Mutating a minibinder against an archaeal winged helix-turn-helix regulator

The target was a winged helix-turn-helix transcriptional regulator from a Nanoarchaeota archaeon, possibly a single domain of the full protein.

Target sequence: MESEELIGYIYSSSLRRDVIKFLEKNTRARPIEIAKSIGKYQSHISNVLIAFEKEGLVKCITPQKRTWRVYTLTEVGKNVSKRL

Its site included a helical patch with I32, E33 and K36 beside the loop residue R30, a second helical stretch from Q42 to I50, and a loop carrying R66, T67, W68 and R69. All structures and effects on binding described here were computed, not measured, and may be mistaken.

Starting binder, 94 residues: QNIEDYPPEVQAVLREFGVENPGGGPYFREENGQKFLVVDFTVPANLSDEEVRQKAENARRQVGLNPEDDEYPYVDFPYFGDELAIQVWVKLPQ

Backbone model:
Amino acid sequence: MESEELIGYIYSSSLRRDVIKFLEKNTRARPIEIAKSIGKYQSHISNVLIAFEKEGLVKCITPQKRTWRVYTLTEVGKNVSKRL
Amino acid sequence: QNIEDYPPEVQAVLREFGVENPGGGPYFREENGQKFLVVDFTVPANLSDEEVRQKAENARRQVGLNPEDDEYPYVDFPYFGDELAIQVWVKLPQ
Repeated sequence: MESEELIGYIYSSSLRRDVIKFLEKNTRARPIEIAKSIGKYQSHISNVLIAFEKEGLVKCITPQKRTWRVYTLTEVGKNVSKRL
Repeated sequence: QNIEDYPPEVQAVLREFGVENPGGGPYFREENGQKFLVVDFTVPANLSDEEVRQKAENARRQVGLNPEDDEYPYVDFPYFGDELAIQVWVKLPQ
């Protein structure tokens, strides 16, 4: 997905915006940390993070773990976040 | 989402933990070509590791599985503050 399409993709959903903004402010986070902060269920956050990982916006820095998955913005994710 | 909307394996786990509604519904993951349905919920951290493992075994028995030979439903329980962040994995058909 091109960077302008990524901006539109994120902007069209308050949940996607909130997750990106959380990771912008908090360099690393687990899904449960994001969920508690935003007031959403962990599964909603995990779905967003899975989709973001697929688009190259975030990466899991603990990919071998099922339950202690820690996410961070990629360089693409940081650049897109600045444009929101 | 109601407990009745989940696969029987997940329902068995939810019954063992006394959870009526795990919240935001399932999500999906893949490991080595195997697809999984995943469900998260929290419970108070007032259970020992052995009690949690026993509940997972009981859930496997409820659905006709052998807890010694069958690893799914898989239940993991990392701590988050004064809660257990229960995560359940169920294999999906290929």

The binder met the site mainly through its strands. Its Y27 lay against target S43, S46 and I50, its F80 covered the patch around target I32, and its Y74, D76, P78, Q87 and W89 lined the target's R66 loop. This design was the first running best, and every mutation below was made in the binder.

D69→E + W89→Q made predicted binding much weaker than in the starting design. Binder D69, in a loop, had made no steady contact with the target, while W89 on strand 4 had rested against target R66. The variant could not be placed reliably, so its contacts were unknown and neither mutation could be singled out.

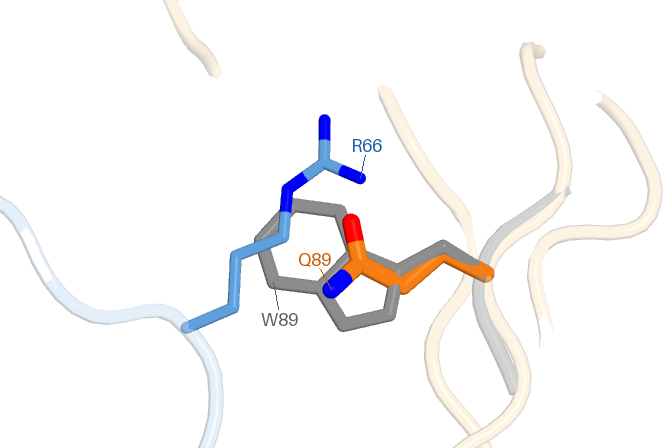
W89→Q near target R66, overlaid on the earlier pose, with the old side chain gray, the new one orange and target residues blue. Each close-up shows one of several predicted models, with close polar atoms joined by dashes; the description keeps to bonds found in a majority of the models.

With E31→W + F36→E, predicted binding was weaker. On strand 1, E31 gave up its salt bridge to target R66, and the tryptophan leaned on target K65 and R66. On strand 2, position 36 went from grazing R66 to forming a salt bridge with it, while binder P78 lost contact with target T67. Moving the acidic partner of R66 apparently did not make up for the other changes.

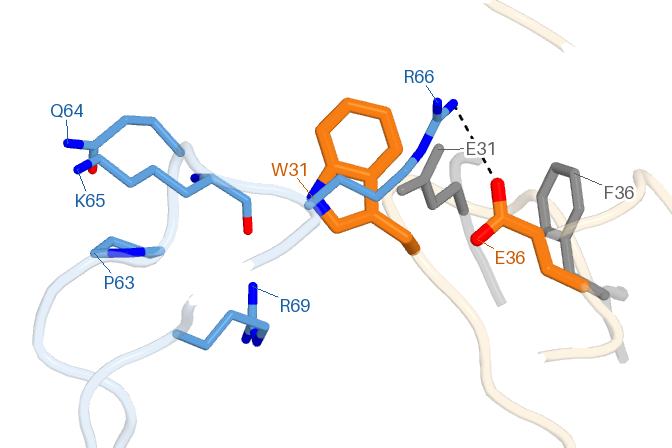
E31→W + F36→E beside target K65, R66 and R69.

Predicted binding was far weaker for Y27→T + F80→Q, and the model found no dependable pose. Y27 on strand 1 had covered target S43, S46 and I50, and F80 on strand 3 had covered target R30, I32, E33 and K36. Smaller polar side chains probably could not bury these surfaces as the rings had, though either loss might have been responsible.

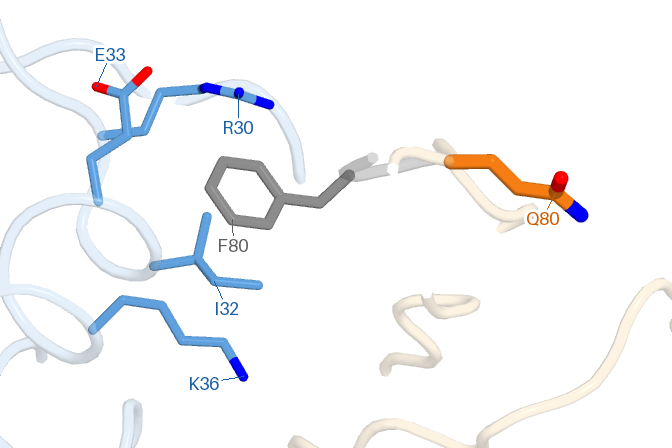
F80→Q overlaid on the earlier pose, with target R30, I32, E33 and K36.

P78→M + W89→Q gave much stronger predicted binding and became the running best. On strand 3, P78 had touched target T67 and W68, whereas the longer methionine lay against R30 and W68. Q89 still rested on target R66 and added a hydrogen bond to its backbone. Nearby, binder Y74 gained contact with target T67, A85 met target W68, and D76 formed a hydrogen bond to W68. Binder R29 lost its contacts with target I50, R69 and Y71.

A closer fit along the target loop plausibly explained the gain, although neither mutation was tried alone. W89→Q had also been part of a much weaker prediction alongside D69→E, so its effect could not be read from one pairing.

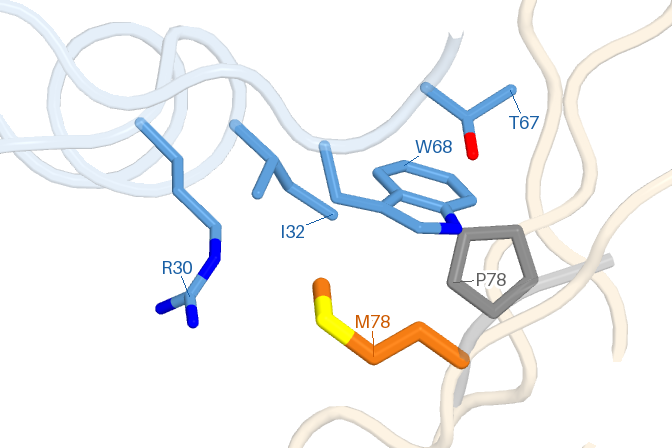
P78→M among target R30, I32, T67 and W68.

F28→M + F80→D left predicted binding much weaker than the running best. Position 28 on strand 1 only skimmed target I50 before and after, and no longer reached N47. D80 formed a salt bridge with target K36 but lost the ring's contact with I32 and E33, and binder E83 lost its own bridge to K36. The likely cost was uncovering nonpolar surface merely to exchange one charge partner for another.

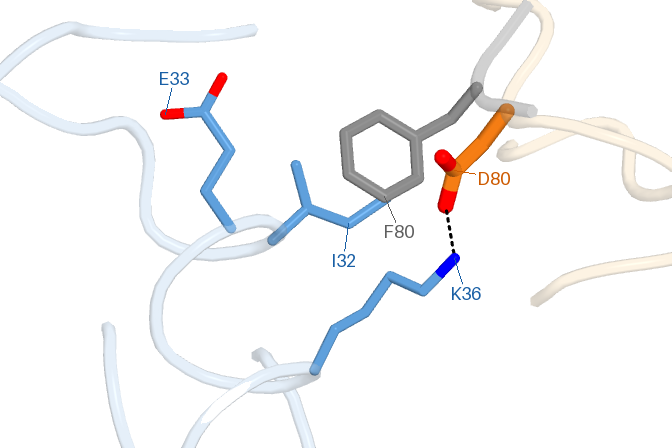
F80→D facing target I32, E33 and K36.

For G24→E + Q87→S, predicted binding was again much weaker, with no trustworthy placement. The loop residue G24 had made backbone hydrogen bonds to target S43 and H44, and Q87 on strand 4 had lain against target T67 and W68. Glutamate may have crowded that close backbone approach, and serine may have been too short to reach the target loop.

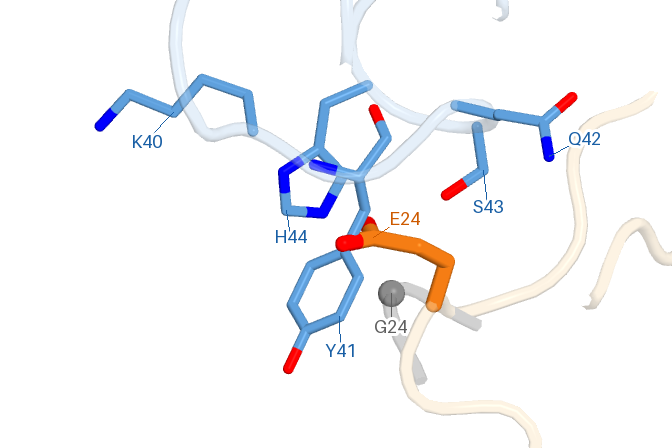
G24→E overlaid on the earlier pose, near target Y41, S43 and H44.

Much weaker predicted binding followed Y74→W + D76→N, both on strand 3. The tryptophan kept the tyrosine's contact with target R66 but not with T67. Asparagine still touched T67, yet lacked the hydrogen bonds that aspartate had made to T67 and W68. Despite its similar size, an amide replaces an accepting oxygen with a donor, which may have spoiled the match.

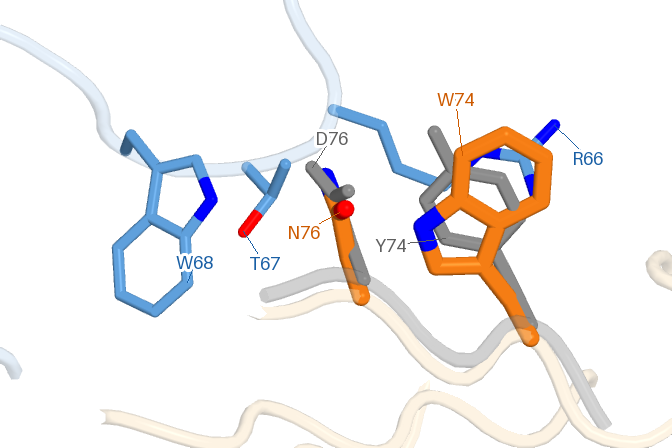
Y74→W + D76→N against target R66, T67 and W68.

Y74→F + E83→K made predicted binding far weaker and left the pose uncertain. Y74, which had rested on target R66 and T67, lost only its hydroxyl. E83 on strand 4 had formed a salt bridge with target K36, so lysine there would bring like charges together. That reversal seemed the likelier cause, but it was not tested separately.

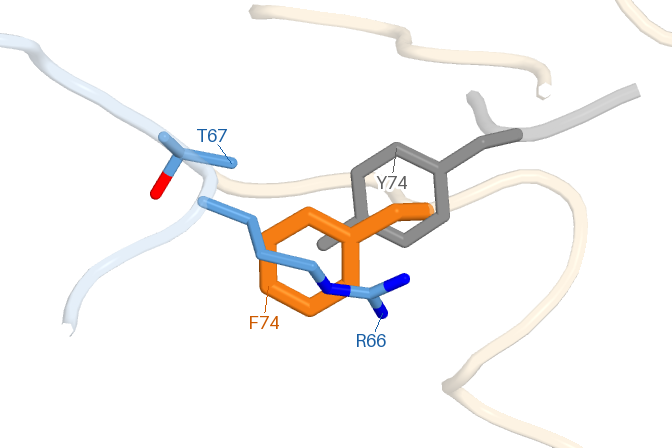
Y74→F beside target R66 and T67.

D76→Q alone produced much weaker predicted binding. Glutamine touched target T67 and W68 and hydrogen-bonded to the W68 backbone, but the bond to T67 was gone. Binder Y74 and Q87 also lost contact with T67, and Q89 lost its bond to the target R66 backbone, though Y74 gained one. Together with the asparagine variant, this suggested that the loop preferred a short carboxylate here.

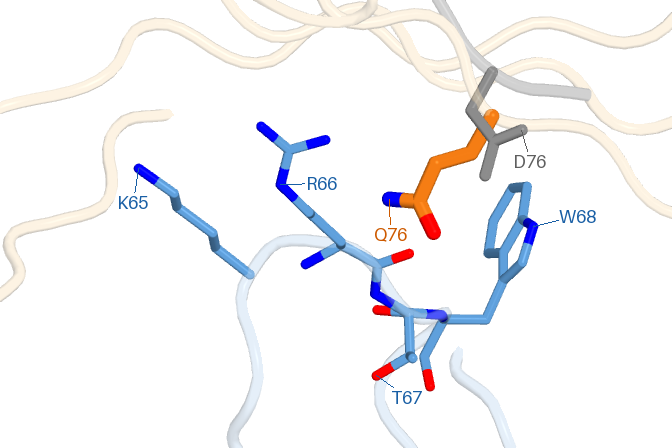
D76→Q along the target loop from K65 to W68.

Predicted binding became far weaker with F77→H + Q89→K, for which no reliable complex emerged. F77 on strand 3 had only brushed target W68, while Q89 had hydrogen-bonded to the backbone of target R66. Lysine may have been repelled by that arginine, and histidine may have unsettled the binder's own packing.

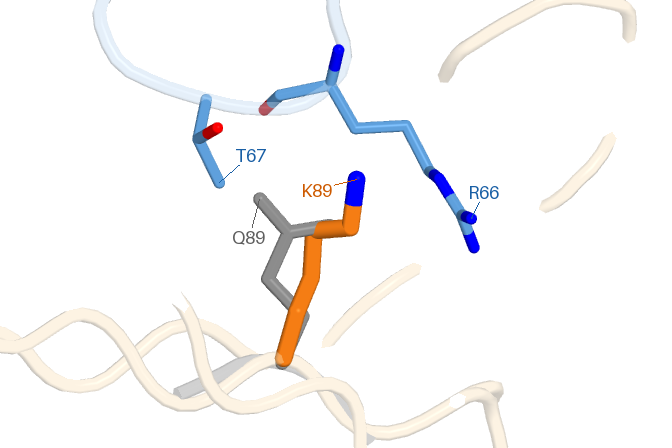
Q89→K overlaid on the earlier pose, with target R66 and T67.

The conservative pair E31→D + M78→L gave much weaker predicted binding. Leucine kept methionine's contacts with target R30 and W68, and position 31 lost just a marginal touch on target P63. Farther away, binder G24 lost its backbone hydrogen bond to target H44. These small differences did not explain so large an effect.

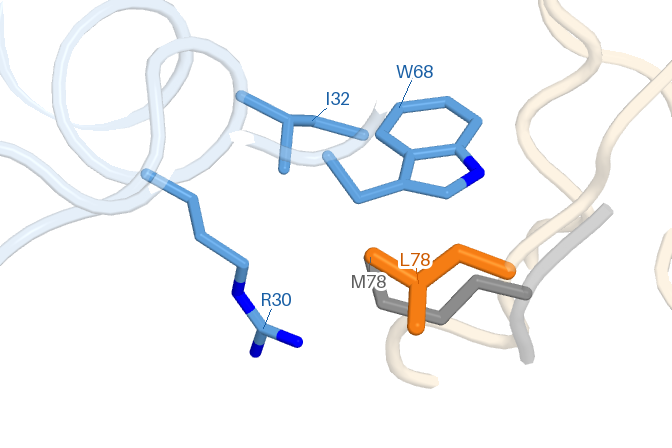
M78→L near target R30, I32 and W68.

With D40→F + M78→A, predicted binding was much weaker and the binder's position was unresolved. D40 on strand 2 had lain against target Q42, where a bulky ring might not fit. Alanine was probably too small to span target R30 and W68 as methionine had.

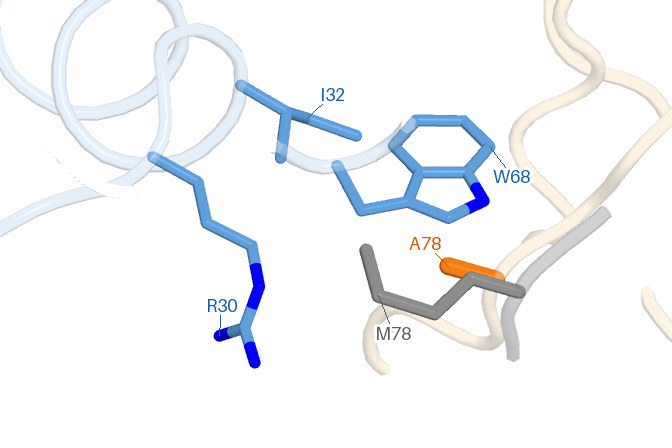
M78→A overlaid on the earlier pose, with target R30, I32 and W68.

G24→A by itself made predicted binding far weaker, leaving no credible pose. It added only a methyl group where the binder backbone had hydrogen-bonded to target S43 and H44. As glutamate had fared similarly, the position seemed to need glycine, either for lack of room or for the backbone angles that glycine allows.

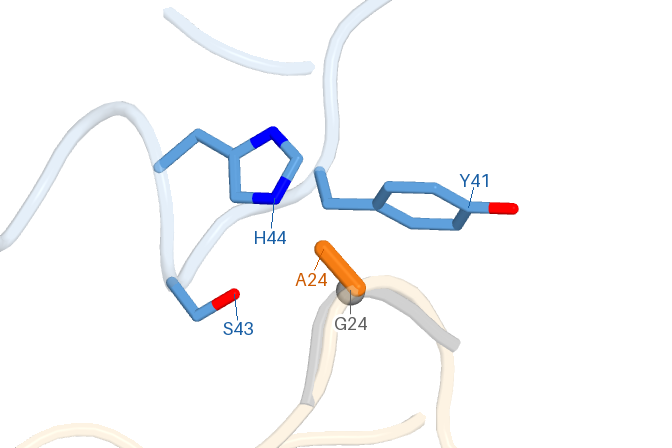
G24→A overlaid on the earlier pose, beside target Y41, S43 and H44.

Predicted binding was much weaker for G23→D + M78→E. In the loop, D23 settled against target Y41, which glycine had scarcely reached. E78 formed a salt bridge with target R30 and still touched W68, and binder E71 gained a backbone hydrogen bond to target R66. The new contacts did not account for the decline; the cost of shielding a charge from water beside W68, or of losing a flexible glycine, might have.

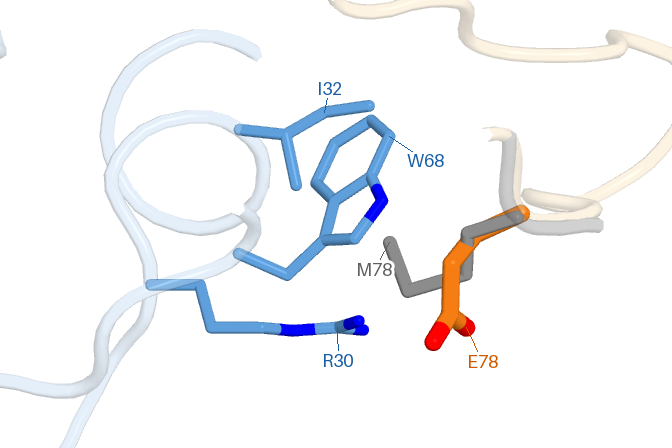
E78 from M78→E, with target R30, I32 and W68.

P26→F led to weaker predicted binding. The loop proline had only grazed target S43, and phenylalanine added just a faint touch on target N47. Neighboring binder G25 lost its backbone hydrogen bond to S43, suggesting that proline had helped hold the loop in shape.

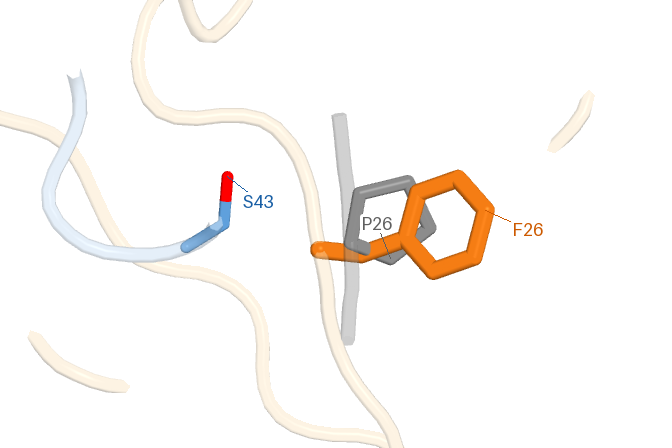
P26→F near target S43.

F36→L yielded stronger predicted binding and became the running best. Neither side chain at this strand 2 position made steady contact with the target. Binder E71 gained a backbone hydrogen bond to target R66, while F80 lost contact with target K36. The benefit was presumably indirect, and the contacts did not establish its cause.

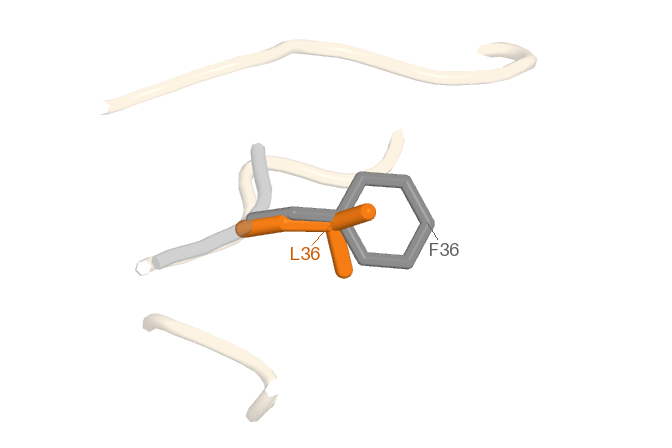
F36→L, with no target residue close enough to be drawn.

The best design overall carried F36→L + P78→M + W89→Q. Its predicted binding was much stronger than that of the start, and its interface was modelled with confidence.

Final sequence: QNIEDYPPEVQAVLREFGVENPGGGPYFREENGQKLLVVDFTVPANLSDEEVRQKAENARRQVGLNPEDDEYPYVDFMYFGDELAIQVQVKLPQ

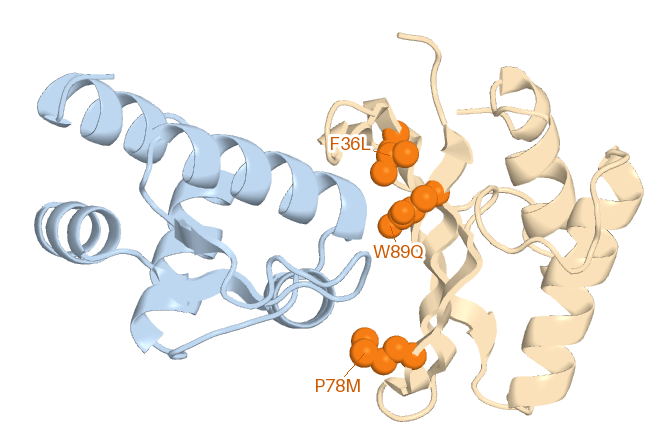
The final complex, with the target pale blue, the binder pale orange and the side chains that differ from the start as orange spheres.

The predictions favored a close fit to the target's R66 loop, with binder D76 hydrogen-bonding to T67 and W68, Y74, A85 and Q87 lying alongside, and Q89 bonding to the R66 backbone. They favored a flexible, nonpolar methionine at binder 78 against target R30 and W68, aromatic rings at 27 and 80 over target I50 and I32, and an acid at 83 facing target K36, although these preferences came from paired mutations. Single mutations supported glycine at 24 and proline at 26 in the loop meeting target S43 and H44, aspartate at 76, and leucine at 36 away from the contact surface. The changes to avoid, by these predictions, were a side chain at 24, an amide at 76 and, less certainly, lysine opposite the target's basic residues or a salt bridge gained at the expense of nonpolar packing.